This site on ACR, a protein from Thermaceae (the chain shown may be one domain of it), poses a mixed chemical problem. Most of it is a nonpolar surface: a loop running from Phe67 to Phe75, rich in proline, alanine and glycine, beside Val116 and Val117. Polar features interrupt it: acidic Asp90, basic Arg150, Gln47, two tyrosines (Tyr113 and Tyr118) and exposed backbone groups. A binder has to cover the greasy parts while giving the polar ones partners.

Every structure and every effect reported here is computed, with effects read from how a prediction model rates the interface; nothing is measured.

Target, ACR: MRPLALFLLGLFALAQGVSFPKSTLYVEGGGKRYPLRVEVADTPERQAQGLMFRKALGEDEGMVFLFPAPTAGGFWMKNTLIPLSIAFFDRQGVILRILDMEPCKADPCPVYYPGVVYQGALEVNRGWFARRGLTPGARVGGEALKLWPR

The starting binder is a 74-residue helical miniprotein. Its helix 2 lies against Val116 and Val117 and sends Arg39 and Arg43 to Asp90, while the loop after helix 1 follows the target's Ala69–Gly74 stretch.

Starting binder, the first template: MIEEELKKIFEKHGYEIPFNLGGLTRDEFIKIFENALERAIERGESEETKEFYREMIDLAKKYPDFGEVLKKYQ

The predicted pose of the binder on its target:
């Protein structure tokens, strides 16, 4: 039915086929709101994929991770090709910790532990928070948070 | 055992056990959740949230080998 080359292309397309809802959010600090267009990682499959294999992220683009329970778990950068900053935030949207993370193409890849209990995380280009003077205590809000599982 | 008690706490609150816990030591886990409880008290968070944090702290303190169980959730 399908030739081997088409089957291999089909398998490659399926492996890259994880899709993400697109939405908006903002980070608010210092009396200003900074909007972002985000992809939403609201399921285990989306969270496991994350920003793997992405070669670029637009300046005001990111990925928001929404967890159904409070966690202290770490974030991994395996197969993530671009440098990122990550903000860990609680169920109320309050940022508790911001880390910079390095690309990692080959094991071993370090796991970044924020040292706090959180229920959401926001990944953006490295330096996005710092360039805007955003620090812990800033607040994440917006339409994307309506997708929070639970 | 420990893992069964952990699952029971999550089930009680309607939560799913998260991934990537395996790099935390027992003492790191306790400190992180103690800080979360302190903040939850200061902010007046729900009794359910504070209870969850207390249960996690108590479980981790109860078992000297709690850190080995966390490695199952890598």
């Amino acid at each position: 039915m399908r030739p081997l080359a088409l089957f291999l292309l089909g398998l490659f397309a399926l492996a890259q086929g994880v899709s993400f809802p697109k939405s908006t959010l903002y980070v608010e600090g210092g009396g200003k709101r900074y909007p972002l267009r985000v992809e939403v990682a609201d399921t285990p499959e989306r969270q496991a994929q994350g920003l793997m294999f992405r070669k670029a992220l637009g300046e005001d683009e990111g990925m928001v991770f929404l967890f159904p329970a409070p966690t202290a778990g770490g974030f991994w950068m395996k197969n993530t090709l671009i440098p990122l900053s990550i903000a860990f935030f609680d169920r109320q949207g309050v940022i508790l910790r911001i880390l910079d993370m390095e690309p990692c193409k080959a094991d071993p890849c370090p796991v970044y532990y924020p040292g706090v209990v959180y229920q959401g995380a926001l990944e953006v280009n490295r330096g996005w928070f710092a360039r805007r003077g955003l620090t812990p205590g800033a607040r994440v809000g917006g339409e994307a948070l309506k997708l929070w599982p639970r | 055992m420990i893992e069964e008690e952990l699952k029971k706490i999550f089930e009680k609150h309607g939560y799913e056990i998260p991934f990537n816990l395996g790099g935390l030591t027992r003492d790191e886990f306790i400190k992180i959740f103690e800080n979360a409880l302190e903040r939850a008290i200061e902010r007046g968070e729900s009794e359910e949230t504070k209870e969850f944090y207390r249960e996690m702290i108590d479980l981790a303190k109860k078992y000297p080998d709690f850190g080995e169980v966390l490695k199952k959730y890598q």

## Candidate 1: Tyr15Glu/Pro18Gln

Both mutations sit in the binder's first loop. In the template, Tyr15 packs against Ala69, Pro70 and Arg150 of the target, and Pro18 rests on Thr71. Predicted affinity for the Tyr15Glu/Pro18Gln variant goes down, so the template stays. Glu15 keeps only Ala69, and Gln18 moves to Pro44. The likely reason is that polar side chains cover this nonpolar surface less well, though the pair cannot be separated.

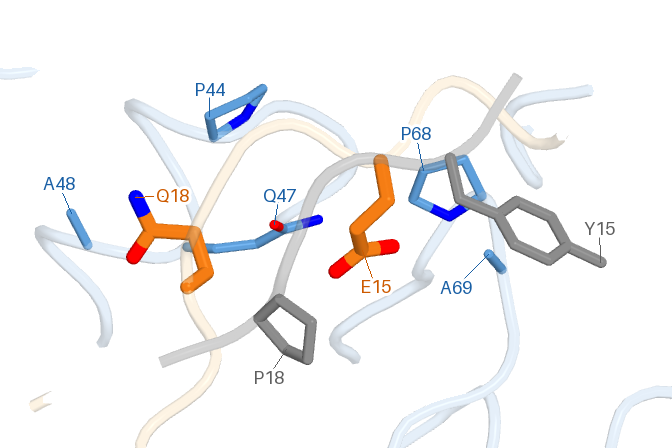
Tyr15Glu/Pro18Gln near target residues Pro44, Gln47 and Ala69, with the old binder laid onto the new pose; old side chains are gray, new ones orange and target residues blue. In every panel, a dashed line is a polar contact in that particular model; the text counts only contacts that most of the models share.

## Candidate 2: Leu21Ala

Leu21, also in the loop, only grazes the target at Thr71, Ala72, Gly73 and Tyr113. If Leu21Ala is introduced into the binder, binding to the target is predicted to weaken; the template is unchanged. Ala21 keeps faint contact with Gly73 and Tyr113 alone. The smaller side chain probably leaves a little nonpolar surface uncovered.

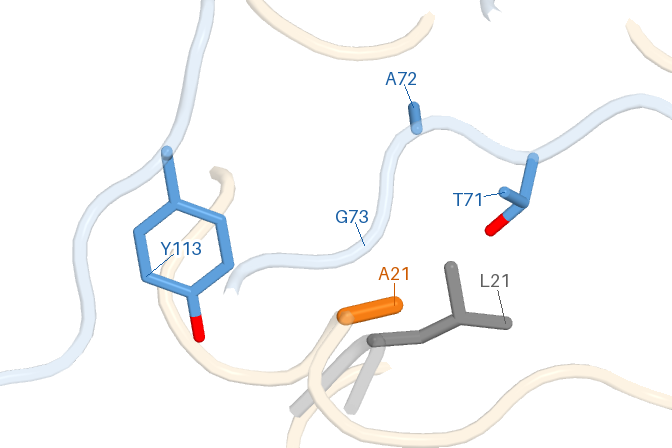
Leu21Ala beside target residues Thr71, Ala72, Gly73 and Tyr113.

## Candidate 3: Asn20Asp/Phe52Pro

Loop residue Asn20 hydrogen-bonds through its side chain to the backbone of target Gly74, and through its own backbone to Gly74 and Tyr113. Phe52, on helix 3, packs on Pro70. Computed binding verdict, Asn20Asp/Phe52Pro in the binder: much worsened, and not carried forward. Asp20 keeps the backbone bonds and gains one to Tyr113, but its side chain no longer bonds to Gly74's backbone. Pro52 still meets Pro70. Losing an aromatic ring and an amide together may explain the drop; the shares are unknown.

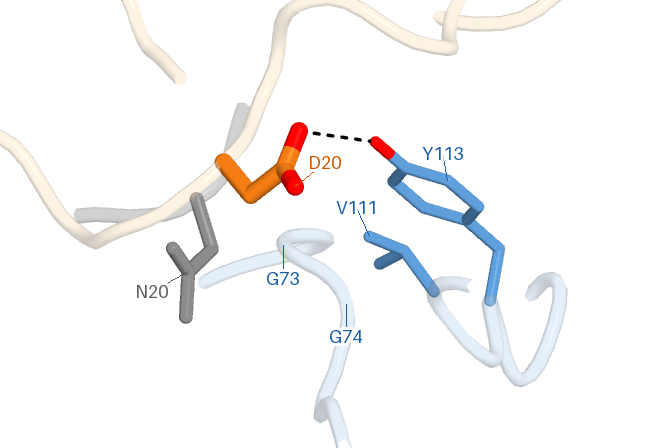
The Asn20Asp part of the pair, near target residues Gly74, Val111 and Tyr113.

## Candidate 4: Asn20Leu

Here Asn20 changes alone, from the same template and the same hydrogen bonds to Gly74 and Tyr113. Predicted affinity for the Asn20Leu variant goes down, and the template stays. Leu20 turns to Phe7, Phe67 and Phe75, while its backbone bonds to Thr71 and Gly73. The new nonpolar contact apparently does not repay the lost side-chain hydrogen bond, which leucine cannot make.

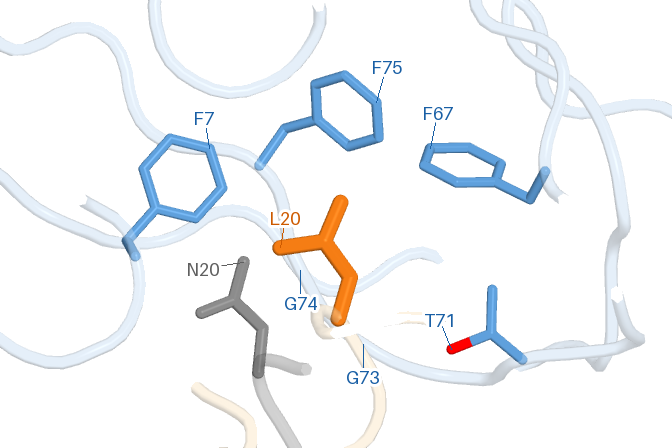
Asn20Leu among target residues Phe7, Phe67, Phe75 and Gly74.

## Candidate 5: Glu16Gly

Glu16 lies in the first loop and only brushes Pro68 and Ala69. If Glu16Gly is introduced into the binder, binding to the target is predicted to improve. The mutation is carried forward into a new template. Gly16 itself has no steady contact, but nearby Phe19 now packs on Phe67, Pro68 and Ala69, while Pro18 loses Thr71 and Gly23 loses its backbone bond to Tyr113. Perhaps the small, uncharged glycine lets the loop settle closer to this nonpolar patch.

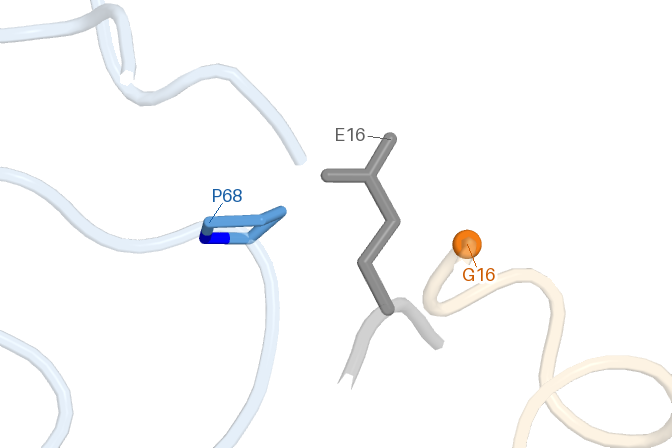
Glu16Gly next to target residue Pro68.

## Candidate 6: Glu45Ala

Glu45, in the loop after helix 2, sits near the target's Asp90, an unfavorable pairing of like charges. Computed binding verdict, Glu45Ala in the binder: worsened. The template keeps Glu45. Ala45 makes no steady contact, Pro18 regains Ala69 and Thr71, and Phe19 leaves Phe67, Pro68 and Ala69 for Ala48. Removing the repulsion should help on charge alone, so the contacts do not clearly explain this result.

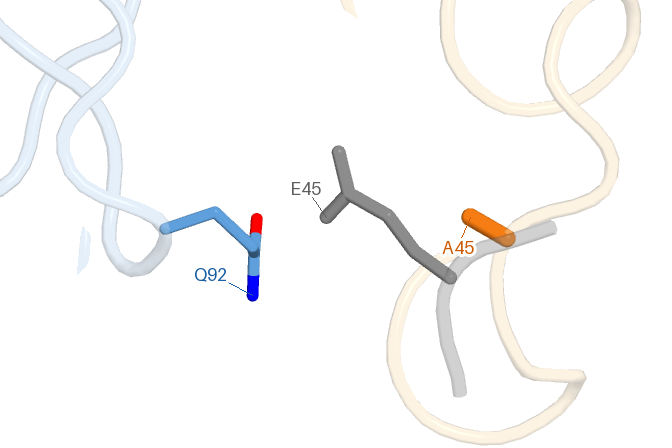
Glu45Ala, with target residue Gln92 drawn.

## Candidate 7: Phe52Ile

Phe52 on helix 3 packs on Pro70, and this time it changes alone. Predicted affinity for the Phe52Ile variant goes down sharply, so the template stays. Ile52 still touches Pro70, but the whole pose shifts, and Phe19 trades Pro68 and Ala69 for Phe75. Isoleucine is nonpolar too, so the flat aromatic ring seems to be what Pro70 misses.

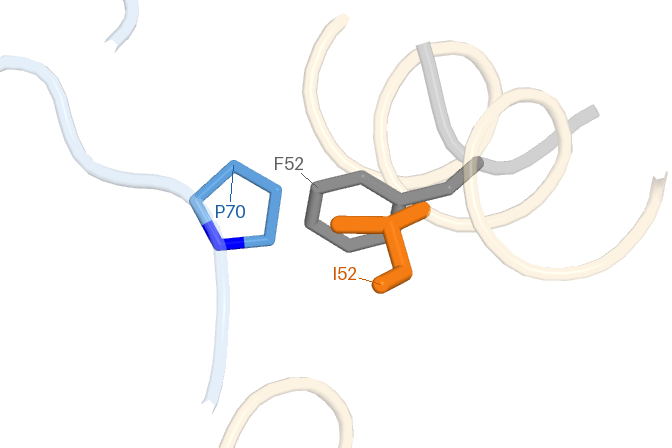
Phe52Ile against target residue Pro70.

## Candidate 8: Ile32Arg

Ile32, on helix 2, packs on Gly115 and Val116. If Ile32Arg is introduced into the binder, binding to the target is predicted to weaken greatly; the template is unchanged. The model settles on no reliable bound arrangement, so there are no new contacts to interpret. A long, charged side chain is probably a poor substitute for a compact nonpolar one here.

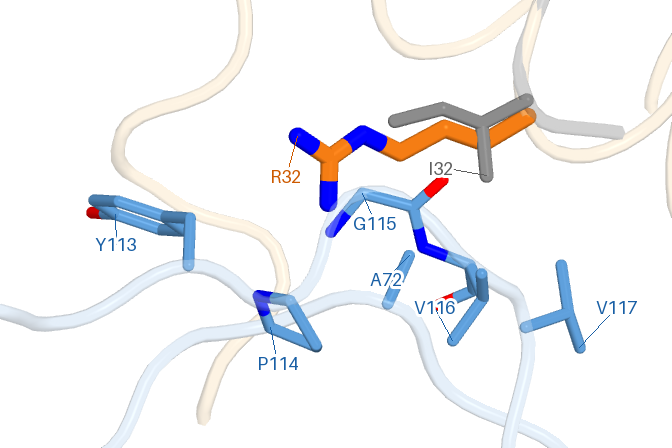
Ile32Arg near target residues Gly115, Val116 and Val117, with the variant laid onto the earlier design's pose.

## Candidate 9: Phe19Asp/Leu24Gly

Both mutations are in the first loop. Phe19 packs on Phe67, Pro68, Ala69 and Thr71, and Leu24 on Ala72. Computed binding verdict, Phe19Asp/Leu24Gly in the binder: much worsened, with neither mutation kept. Asp19 scarcely meets Pro44, and Gly24 scarcely meets Tyr113. Two nonpolar side chains vanish at once, a plausible cause, but this pair cannot show which matters more.

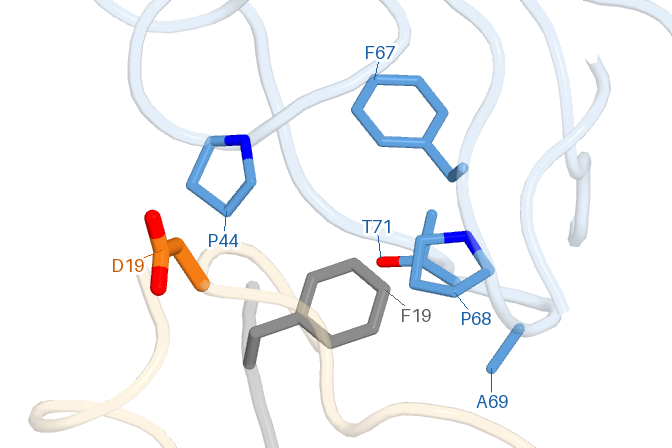
The Phe19Asp part of the pair, near target residues Pro44, Phe67, Pro68 and Ala69.

## Candidate 10: Phe33Trp

Phe33 on helix 2 packs on Val117. Predicted affinity for the Phe33Trp variant goes up, and Trp33 joins Gly16 in the template. Trp33 keeps Val117 and adds Pro70 and Thr71. Around it, Pro18 regains Ala69 and Thr71, while Phe19 swaps Pro68 and Ala69 for Gln47. The larger aromatic surface likely spans more of the nonpolar site.

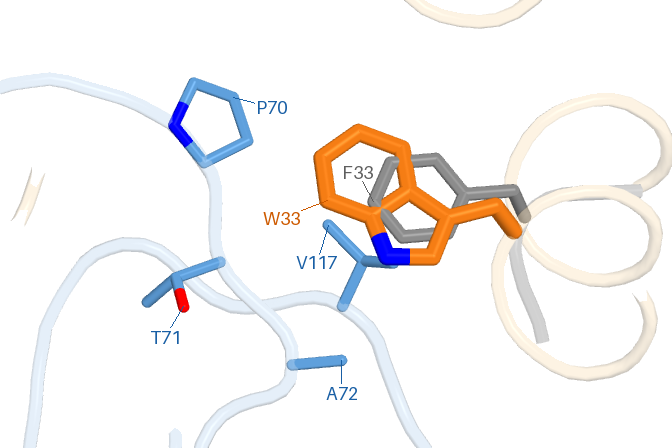
Phe33Trp with target residues Pro70, Thr71 and Val117.

## Candidate 11: Phe19Ser/Glu48Asp

In this template, loop residue Phe19 packs on Gln47, Ala48 and Phe67. Glu48, on helix 3, has no steady target contact. If Phe19Ser/Glu48Asp is introduced into the binder, binding to the target is predicted to improve. Both mutations are carried forward. Ser19 hydrogen-bonds to Gln47, and Asp48 still touches nothing steadily. A polar partner for Gln47 may help, but without either mutation tested alone, the gain belongs to the pair.

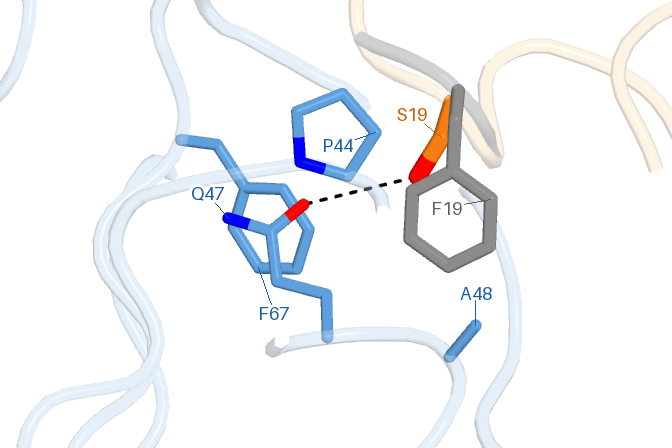
The Phe19Ser part of the pair, near target residues Gln47, Ala48 and Phe67.

## Candidate 12: Leu24Gly

Leu24, in the first loop, packs on Ala72 and Tyr113, and now changes alone. Computed binding verdict, Leu24Gly in the binder: much worsened. The template keeps Leu24. Gly24 has no steady contact, and Phe10 and Pro18 both come away from Ala69. Glycine has no side chain to cover this nonpolar spot, the likeliest cause.

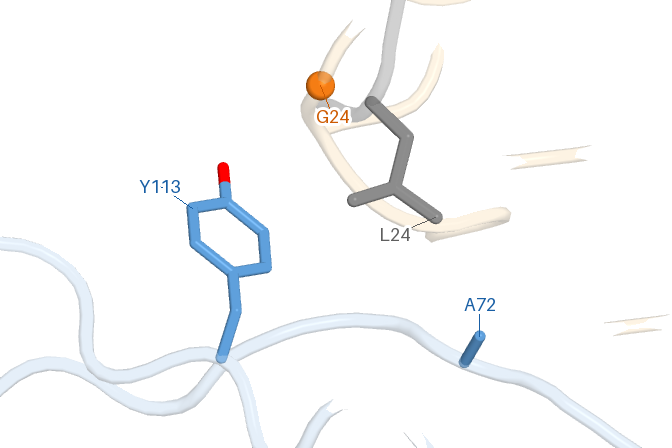
Leu24Gly beside target residues Ala72 and Tyr113.

## Candidate 13: Ile32Trp

Ile32 on helix 2 still packs on Gly115 and Val116. Predicted affinity for the Ile32Trp variant goes down sharply, and the template stays. Again the model finds no dependable bound arrangement, so the new contacts are unknown. Tryptophan is nonpolar but much bulkier, which suggests that space is short here.

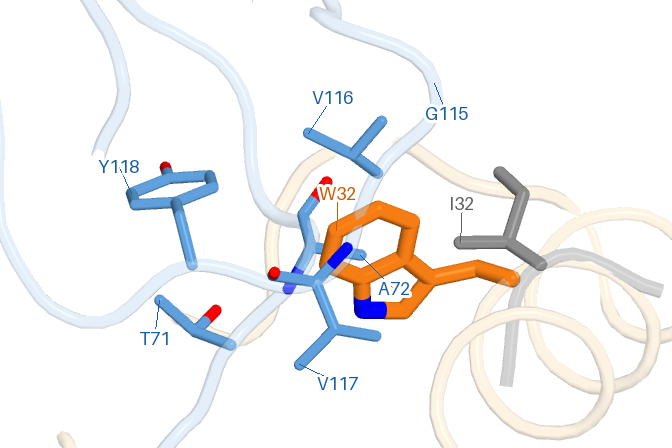
Ile32Trp near target residues Gly115, Val116 and Val117, with the variant laid onto the earlier design's pose.

## Candidate 14: Gly14Thr/Leu24Ile

Gly14, in the first loop, only skims Arg150; Leu24 packs on Ala72 and Tyr113. If Gly14Thr/Leu24Ile is introduced into the binder, binding to the target is predicted to weaken greatly, so neither mutation is kept. Thr14 gains hydrogen bonds to Arg150, yet Ile24 holds only Tyr113, and Ser19 loses Gln47. The different branching of isoleucine may fit Ala72 less well, though the two effects are not separated.

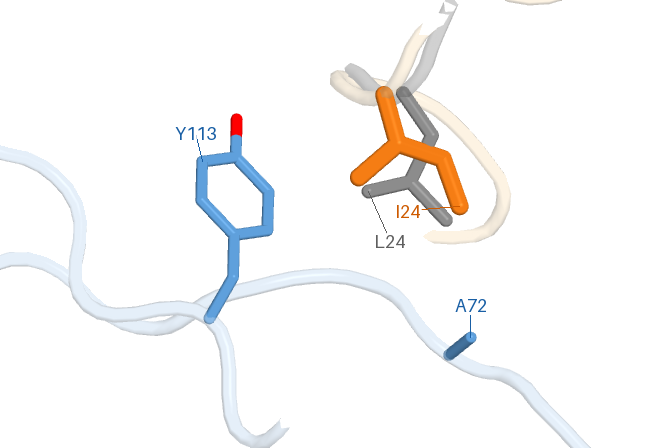
The Leu24Ile part of the pair, with target residues Ala72 and Tyr113.

## Candidate 15: Leu24Phe

Leu24 changes alone again, from the same contacts with Ala72 and Tyr113. Computed binding verdict, Leu24Phe in the binder: much worsened. The template keeps leucine. Phe24 still packs on both residues, but Pro18 loses Ala69 and Thr71, and Ser19 loses its bond to Gln47. The bulkier ring may push the neighboring loop out of place.

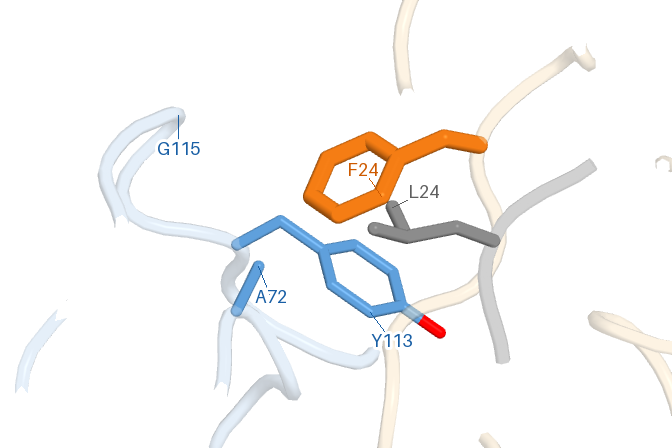
Leu24Phe near target residues Ala72, Tyr113 and Gly115.

## Candidate 16: Leu21Ile

Loop residue Leu21 makes only slight contact with Pro70 and Thr71. Predicted affinity for the Leu21Ile variant stays about the same, and the template keeps Leu21. Ile21 grazes Thr71, Trp33 adds Ala72, and Gln74 forms a hydrogen bond to Tyr113. Leucine and isoleucine are alike in size and polarity, which fits the small effect.

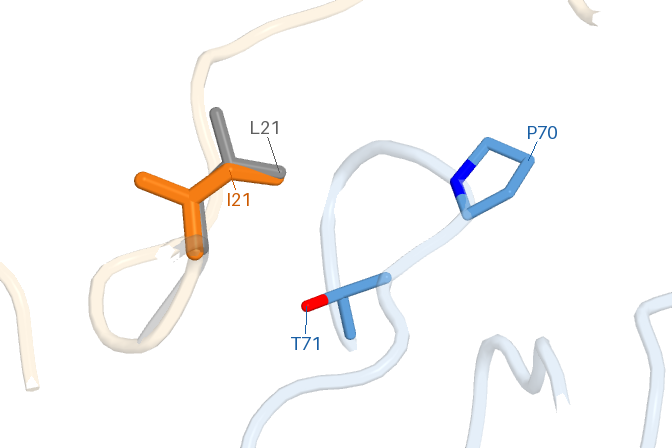
Leu21Ile beside target residues Pro70 and Thr71.

## The best design

The overall best is the template carrying Glu16Gly, Phe33Trp, Phe19Ser and Glu48Asp. Its predicted affinity is far above that of the starting binder, and its modelled interface is confident.

Final binder: MIEEELKKIFEKHGYGIPSNLGGLTRDEFIKIWENALERAIERGESEDTKEFYREMIDLAKKYPDFGEVLKKYQ

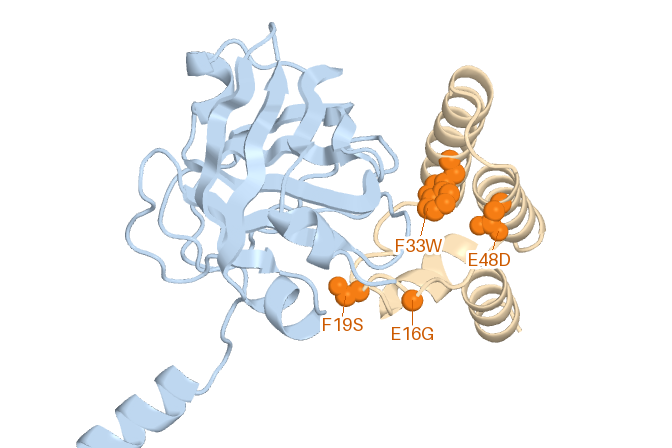
The whole final complex, with the target pale blue, the binder pale orange and the side chains that differ from the start shown as orange spheres.

## What this target wants from a binder

The predictions favor a closely fitted nonpolar core. Position 24 wants leucine against Ala72 and Tyr113: glycine and phenylalanine each fail alone, and isoleucine fails in a pair. Position 32 wants a compact nonpolar side chain against Gly115 and Val116, with neither arginine's charge nor tryptophan's bulk. Aromatic residues suit the Pro70 region: tryptophan at 33, reaching Thr71 and Val117 as well, and phenylalanine at 52, where isoleucine falls short.

Around that core, position 20 favors asparagine, which bonds to Gly74's backbone; leucine is worse, and aspartate has been tried only in a pair. Position 16 does better with glycine than glutamate. Serine at 19 can bond to Gln47, but its benefit is not separated from that of Asp48. Position 21 tolerates leucine or isoleucine, while alanine looks too small. Tyr15 and Pro18 are best left nonpolar, on evidence from one joint change.

Arg39 and Arg43 form salt bridges with Asp90, and Tyr53 packs on Pro70 and Val117. These are sensible contacts to keep, though no mutation tests them. Glu45 is a caution: removing an apparent charge clash there is predicted to hurt, so a tidy charge argument is not enough by itself.